Researcher: The target is the sulfite reductase [NADPH] flavoprotein alpha-component from Pseudomonadota: MHDTITILVATMSGTAEMLADDLADKLAGAGLTARVRRMDEIQAADIAPGLYLVCSSTYGVGEIPANGQALYDALQASRPDLDGVRYGVISLGDSLYPQTFCFGGRHFDELLAALGAQRIGTRLEHDTRSGRYPEDAAAEWLETWLPQASLAQPC

The starting minibinder is: QTMREEQLEHFELKMEYLRERARQFGGERLAKPRRSMRIVAAMLERFLAVARANPGESPEALTELRGLLDF

Folding the sequences together gives this model.
């Protein structure tokens, strides 16, 4: 496998970015190439066929963090065909707000799927009140996700 | 009052969480997210100081602050 995994980060306080950086290190240790990209640094046209991880916290009352809003709005407006895009989703939330728990990543999941992208595996929904660091939960999830991502390769 | 106390406690826990995470992650590669965590924690500290100095303050301000944070 010579695919690059692009990790798209939506965060306000920085927690999802720290998580994404940790994931990139773990993927590199497994012999995979990963790039971390903040969503405010990428345009809708930059999303080419390939393998992605969406790593997002949940803003306010269930919104996408502000740094991801422009990408989301551009995708929603232009509605590109994302056939060939494969992705996983890691979403952070807080169970004190159960009505909007982990909605940040859920919004991206629903939009990408509606545009023809293929979600690999389940969406990880991590509760920041769980007592676990998100890095530990994500590492455990990745053990299941990576084999599924390999099986879903388009060739 | 009890609802206000719960919201202030929740914001304090968020502040403490951000400071702990910023302290645990060193190195230049993570300097930017570490700085973001410290800035948000400092904002929460100042808000909490004002809220505690003004105990009759409306719960709308607390709801608005929640709407400006991520989790």

Modeller: All structures and outcomes here are model predictions, with no experimental test behind them.

Researcher: The first variant carries G67F and F71Q. The binder's G67 grazes target Y59 and G60, while its terminal F71 hydrogen-bonds backbone to backbone with target T58 and rests against G93, D94 and Y97. Is the pair predicted to be neutral for binding?

Modeller: No, detrimental. The binder has no reliable modelled position, so neither mutation can be singled out. The starting design remains our template.

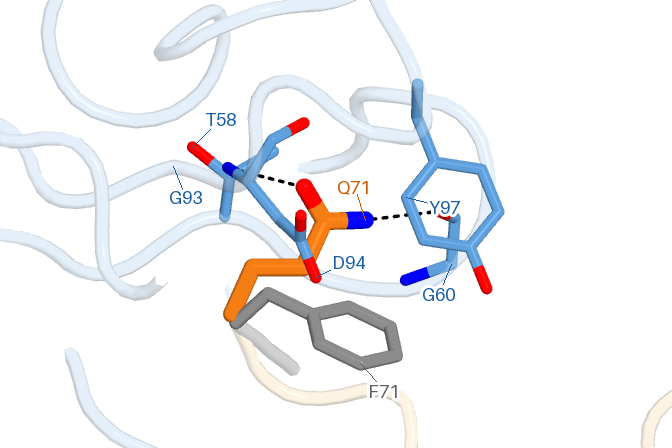
F71Q near target T58, G93, D94 and Y97, with the old side chain gray, the new one orange and target residues blue. Here and below, any dashes link polar atoms that lie close in one sampled model; only those that persist from model to model count as bonds in the text.

Researcher: Next are D70S and F71L. Binder D70 hydrogen-bonds to target S13, S57 and the M12 and S13 backbone, and F71 sits against Y97. Summarise the predicted consequence.

Modeller: Reduced binding, again without a dependable placement. Serine may be too short, and lacks the charge, to replace the aspartate, though leucine could also be responsible.

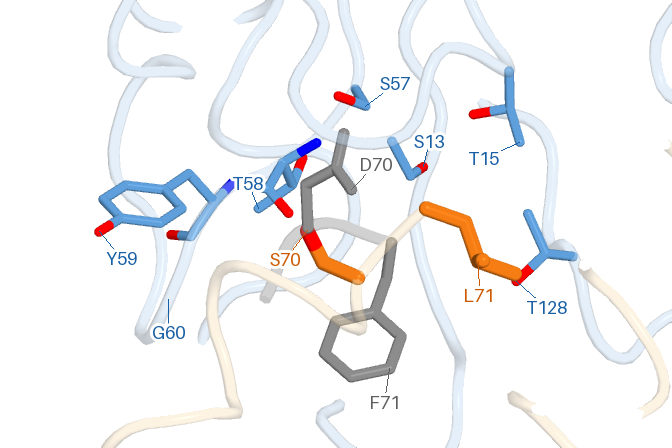
D70S and F71L, laid onto the template's pose, near target S13, S57 and T58.

Researcher: Take F25Y, K32G and S36V. F25 touches target M18 and E135, K32 lies near the like-charged target R38, and S36 skims M12 to G14. Does the model favour or disfavour them?

Modeller: Neither, it seems. Y25 keeps only M18, G32 leaves the target and V36 meets S13. Relief from repulsion may be offset by binder M37 losing its backbone bond to S13.

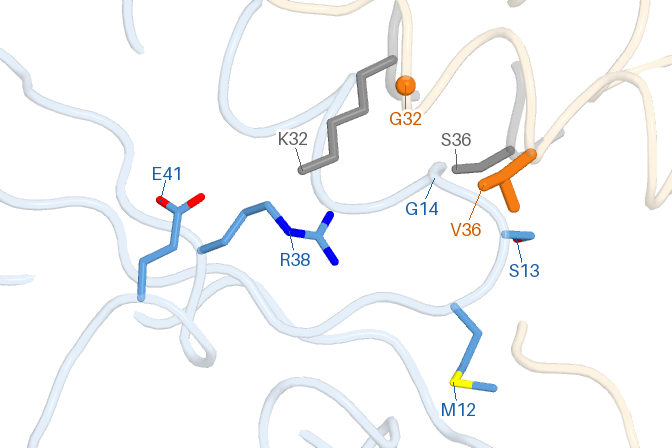
S36V and K32G with target M12, S13, G14 and R38.

Researcher: Now P33A with F71Q. P33, in helix 2, contacts target G14, E17 and M18, and F71 lies against G93, D94 and Y97. Which way do they push predicted binding?

Modeller: Sharply upward, and this becomes the template. A33 touches only M18. Q71 retains the phenylalanine's contacts and adds hydrogen bonds to the backbone of target G60 and G93. An amide plausibly suits that polar loop, and alanine may steady the helix. F71Q also appeared in the first variant, so it cannot claim the gain alone.

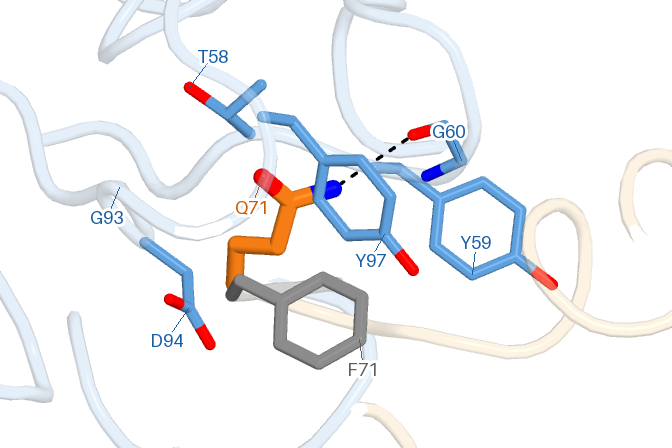
F71Q among target T58, G60, G93, D94 and Y97.

Researcher: What about E64A, G67F and L69A? E64 has no steady partner, G67's backbone bonds to target Y59, and L69 bonds to the G60 backbone and touches Y97. Where does modelled binding move?

Modeller: It stays flat. A64 remains free, F67 reaches target V61, and A69 gives up both leucine contacts. Gain and loss may cancel.

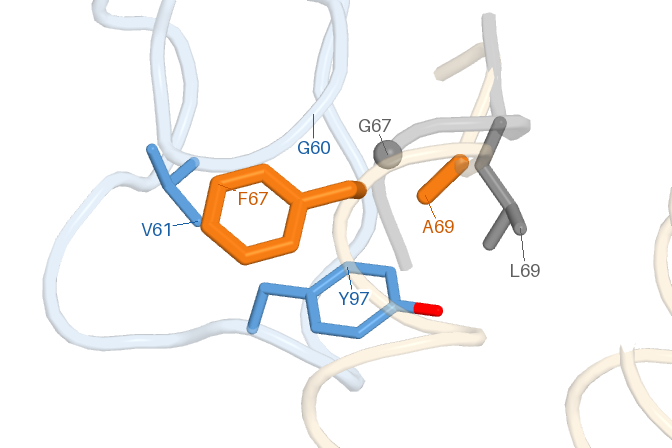
G67F and L69A beside target G60, V61 and Y97.

Researcher: Then M15A with G67F. Binder M15 makes no lasting target contact, and G67 has its Y59 bond. Any predicted penalty?

Modeller: Yes, a large one. F67 keeps that bond and A15 remains out of contact, but the binder shifts, and helix 1 loses links to target L96 and R129. Since the previous variant tolerated F67, M15 may support the binder's fold, though that is only an inference.

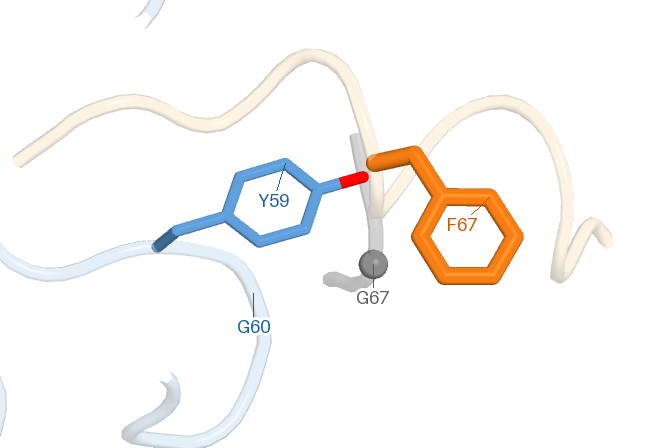
G67F next to target Y59 and G60.

Researcher: Consider R29L, I39F and Q71H. R29 forms salt bridges with target D21 and D25, I39 touches S13, and Q71 bonds to the T58, G60 and G93 backbone. Are these neutral in the model?

Modeller: No, detrimental. F39 adds target M12, but L29 cannot form salt bridges, and H71 trades the G60 and G93 bonds for one to D94. Either loss of polar contacts could contribute.

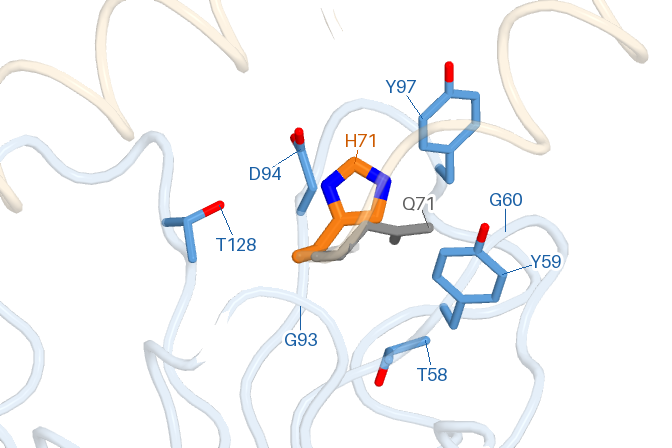
Q71H with target T58, G60, G93 and D94.

Researcher: Next come E9A, E20R and F25L. E9 pairs with target R129, E20 leans on Y133, and F25 brushes M18. What is the expected consequence?

Modeller: Enhanced binding, so all three enter the template. A9 gives up its salt bridge and L25 still just brushes M18. R20 hydrogen-bonds to target Y133 and pairs with E135, while binder R29 gains D22. Turning negative charge positive probably suits this acidic surface, though no mutation is isolated.

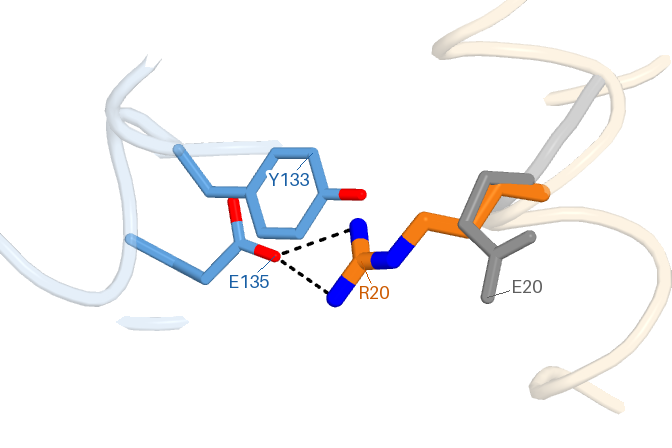
E20R beside target Y133 and E135.

Researcher: And L25F with S58A? These loop residues graze target M18 and make no steady contact, respectively. Do predictions favour or disfavour the pair?

Modeller: Neither. F25 only skims target M18 and D22, and A58 stays clear. Both seem peripheral, and L25 is retained.

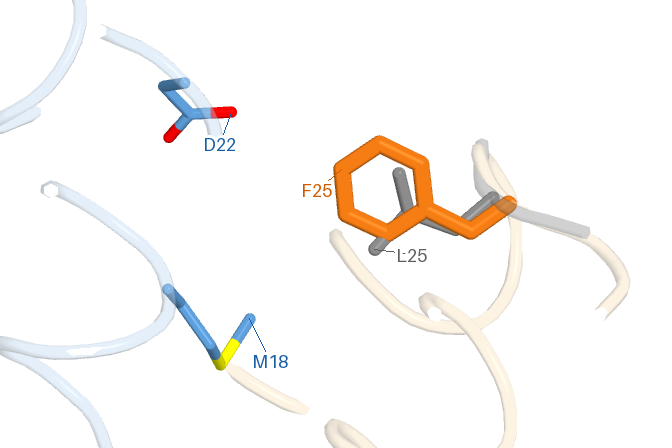
L25F near target M18 and D22.

Researcher: Take L68N and L69V. L68 hardly reaches target Y59, while L69 bonds to G60 and touches Y97. In which direction is binding expected to be pushed?

Modeller: Nowhere. N68 is equally marginal, and V69 keeps the backbone bond while losing Y97. The leucine side chains appear dispensable.

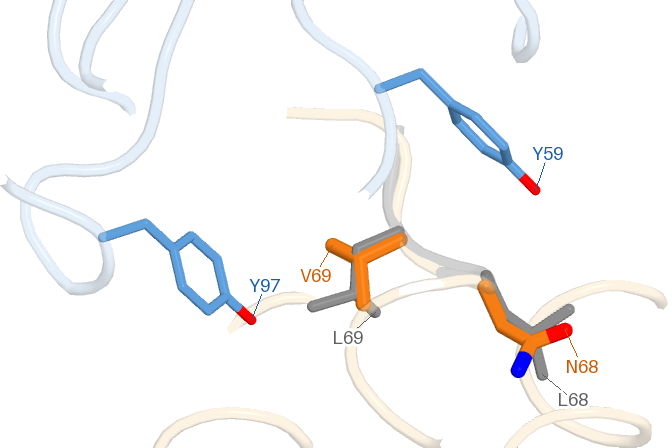
L69V and L68N with target Y59 and Y97.

Researcher: Now R21E and Q71F. R21 touches target M18 and pairs with D22 and E135; Q71 bonds to T58 and G60. Which way does predicted binding move?

Modeller: It stays level. E21 keeps M18 but faces the like-charged E135, and F71 exchanges the G60 bond for packing on Y97. The contacts don't explain why the charge reversal is tolerated, and glutamine is evidently not essential here.

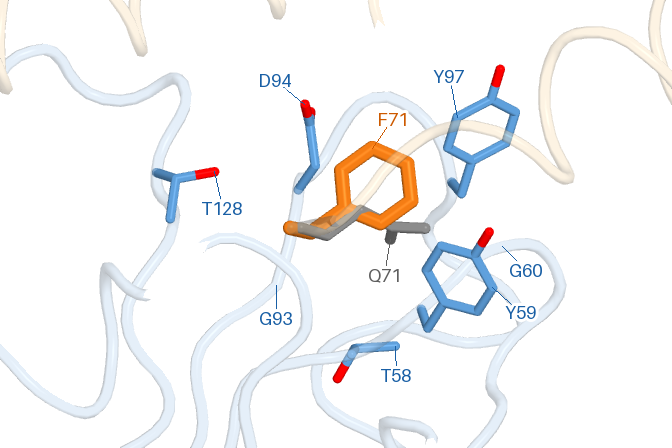
Q71F among target T58, G60, G93, D94 and Y97.

Researcher: Early in helix 1 we have M3K and Q7N. M3 rests on target L96, and Q7 hydrogen-bonds to Y97. Any modelled penalty?

Modeller: None, and no bonus either. Both contacts survive, presumably because lysine's hydrocarbon stem stands in for methionine and asparagine still offers an amide.

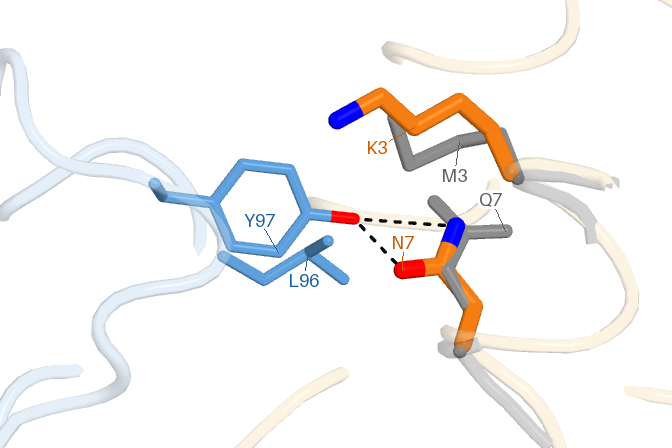
Q7N and M3K against target L96 and Y97.

Researcher: Next are R66A and D70Q. R66 bonds to target G60 and T100 and lies against V61 and Y97. D70 bonds to M12, S13 and S57. Is this expected to be neutral?

Modeller: No, detrimental. A66 scarcely reaches the target, and Q70 merely touches M12. Both sets of hydrogen bonds vanish, which likely loosens the binder's C-terminal hold, though their shares are unknown.

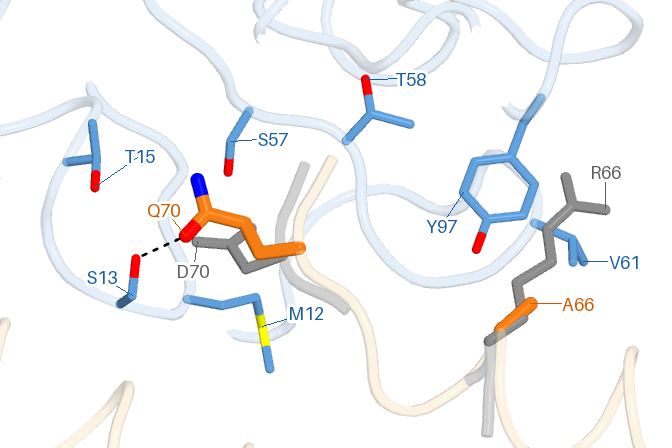
D70Q and R66A near target M12, S13, S57, V61 and Y97.

Researcher: Then R20A and R29H. R20 engages target Y133 and E135, and R29 pairs with D21, D22 and D25. Summarise the predicted effect.

Modeller: Unaltered binding. A20 nearly loses touch, while H29 packs against D21 and hydrogen-bonds to D25. These salt bridges seem expendable, which cautions against crediting R20 alone for the earlier gain.

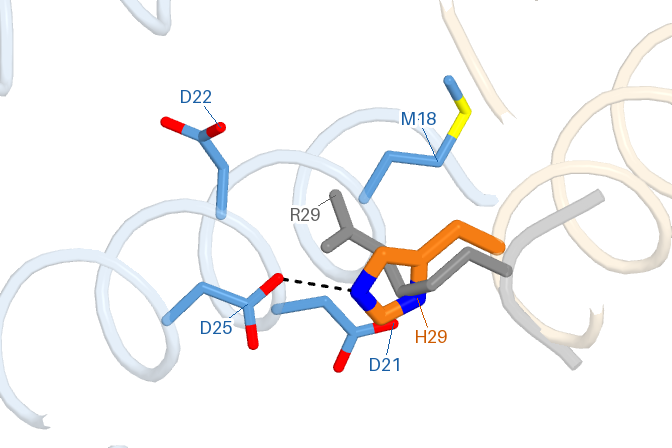
R29H facing target D21, D22 and D25.

Researcher: What of I39Q and V40N in helix 2? I39 contacts target S13, and V40 only grazes it. Favoured or disfavoured in the model?

Modeller: Neither, apparently. Q39 keeps the contact and N40 has no steady partner. This edge does not seem to need hydrophobic side chains.

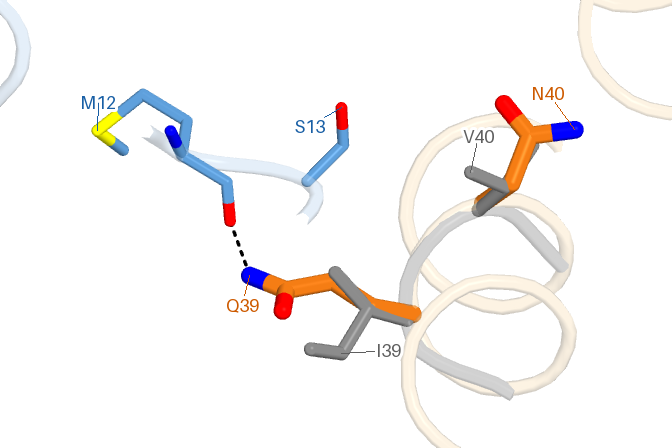
I39Q and V40N near target M12 and S13.

Researcher: Consider R4T, E64A and G67F. Only G67 has a steady partner, target Y59. Where do they push computed binding?

Modeller: It stays put. T4 and A64 remain free. F67 keeps its bond and spreads over target Y59, G60, V61 and E63, but binder L69 loses its G60 bond, perhaps cancelling the gain.

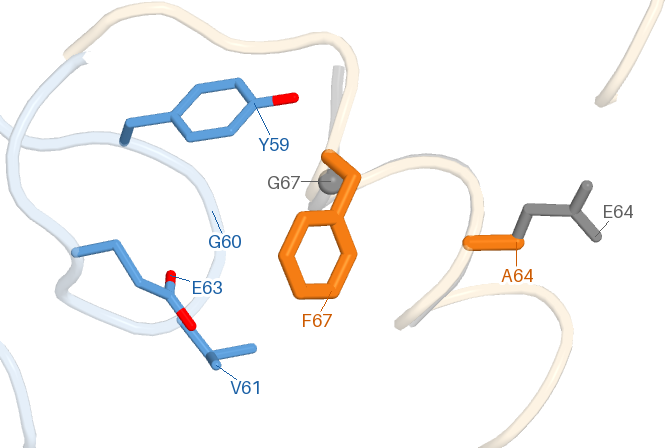
G67F with target Y59, G60, V61 and E63.

Researcher: Now S36A, R66K and D70E. S36 bonds to the target's S13 backbone, R66 to G60 and T100, and D70 to M12, S13 and S57. How does predicted binding move?

Modeller: It holds steady. A36 loses its bond, but K66 still reaches T100, V61 and Y97, and E70 preserves the aspartate's hydrogen bonds. Compared with R66A and D70Q, this suggests that a long basic side chain and a carboxylate are what count.

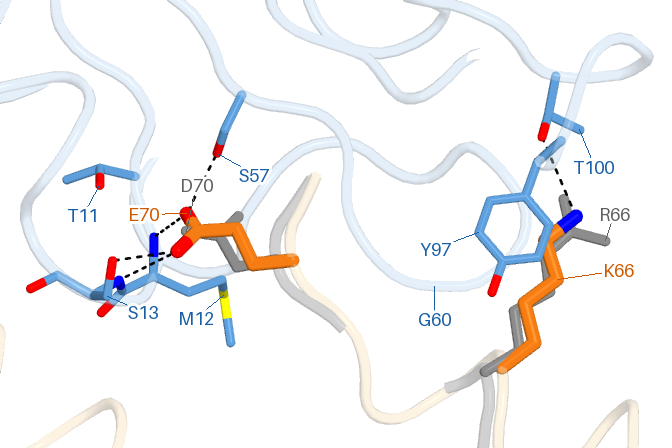
D70E and R66K with target M12, S13, S57, Y97 and T100.

Researcher: Take L13M, Y17F and L68V. L13 skims target R129 and L68 skims Y59. Binder Y17 lies along target Y133 to E135 and hydrogen-bonds to E135. Any expected penalty?

Modeller: Yes. M13 packs against target T128 and R129, V68 stays marginal, and F17 moves toward T128, G131 and R132. Without the hydroxyl, the E135 bond disappears, and binder R21 also loses E135. That is a plausible cause, though not isolated.

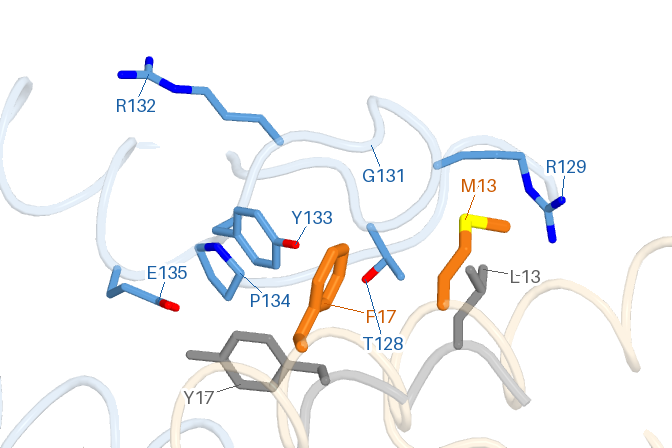
Y17F and L13M near target T128, R129, Y133 and E135.

Researcher: What about M3A, K32Y and Q71T? M3 touches target L96, K32 pairs with E17 and D21, and Q71 bonds to T58 and G60. Are they predicted to be neutral?

Modeller: No, detrimental. A3 loses L96, Y32 replaces the salt bridges with packing and a hydrogen bond to E17, and T71 holds T58 but misses G60. Shorter reach and lost charge could each contribute.

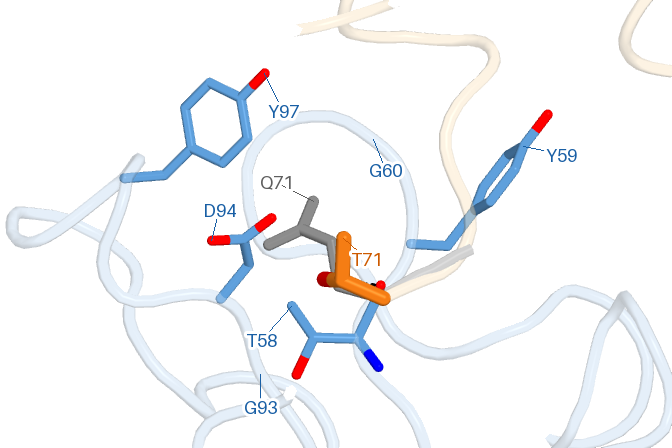
Q71T beside target T58, G60, G93 and D94.

Researcher: Which design comes out best, and what does this target want?

Modeller: The template carrying E9A, E20R, F25L, P33A and F71Q. It is predicted to bind far better than the start, with a confidently modelled interface: QTMREEQLAHFELKMEYLRRRARQLGGERLAKARRSMRIVAAMLERFLAVARANPGESPEALTELRGLLDQ

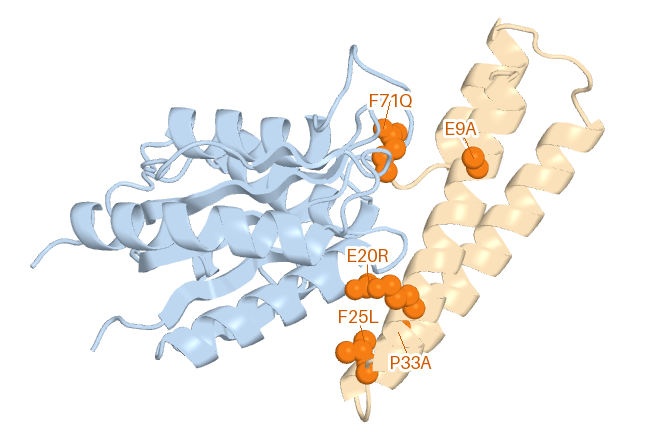
The final complex, with the target pale blue, the binder pale orange and side chains that differ from the start as orange spheres.

The predictions favour a C-terminal anchor. That means a carboxylate at binder position 70 for target M12, S13 and S57, arginine or lysine at 66 for V61, Y97 and T100, and glutamine at 71 for the T58 and G60 backbone, with phenylalanine also tolerated. They favour tyrosine at 17 for target E135, a long side chain at 3 for L96, and alanine at 33 against M18. Basic residues at 20, 21, 29 and 32 complement the target's acidic surface, although several of their salt bridges appear dispensable. Positions 25, 39, 40 and 69 look permissive.

They argue against removing the charges at 66 and 70 together, dropping the hydroxyl at 17, trimming M15 or placing leucine at 29, and bulk at 67 brings no predicted gain. Each of these lessons comes from combined mutations, so the role of any single position remains an inference.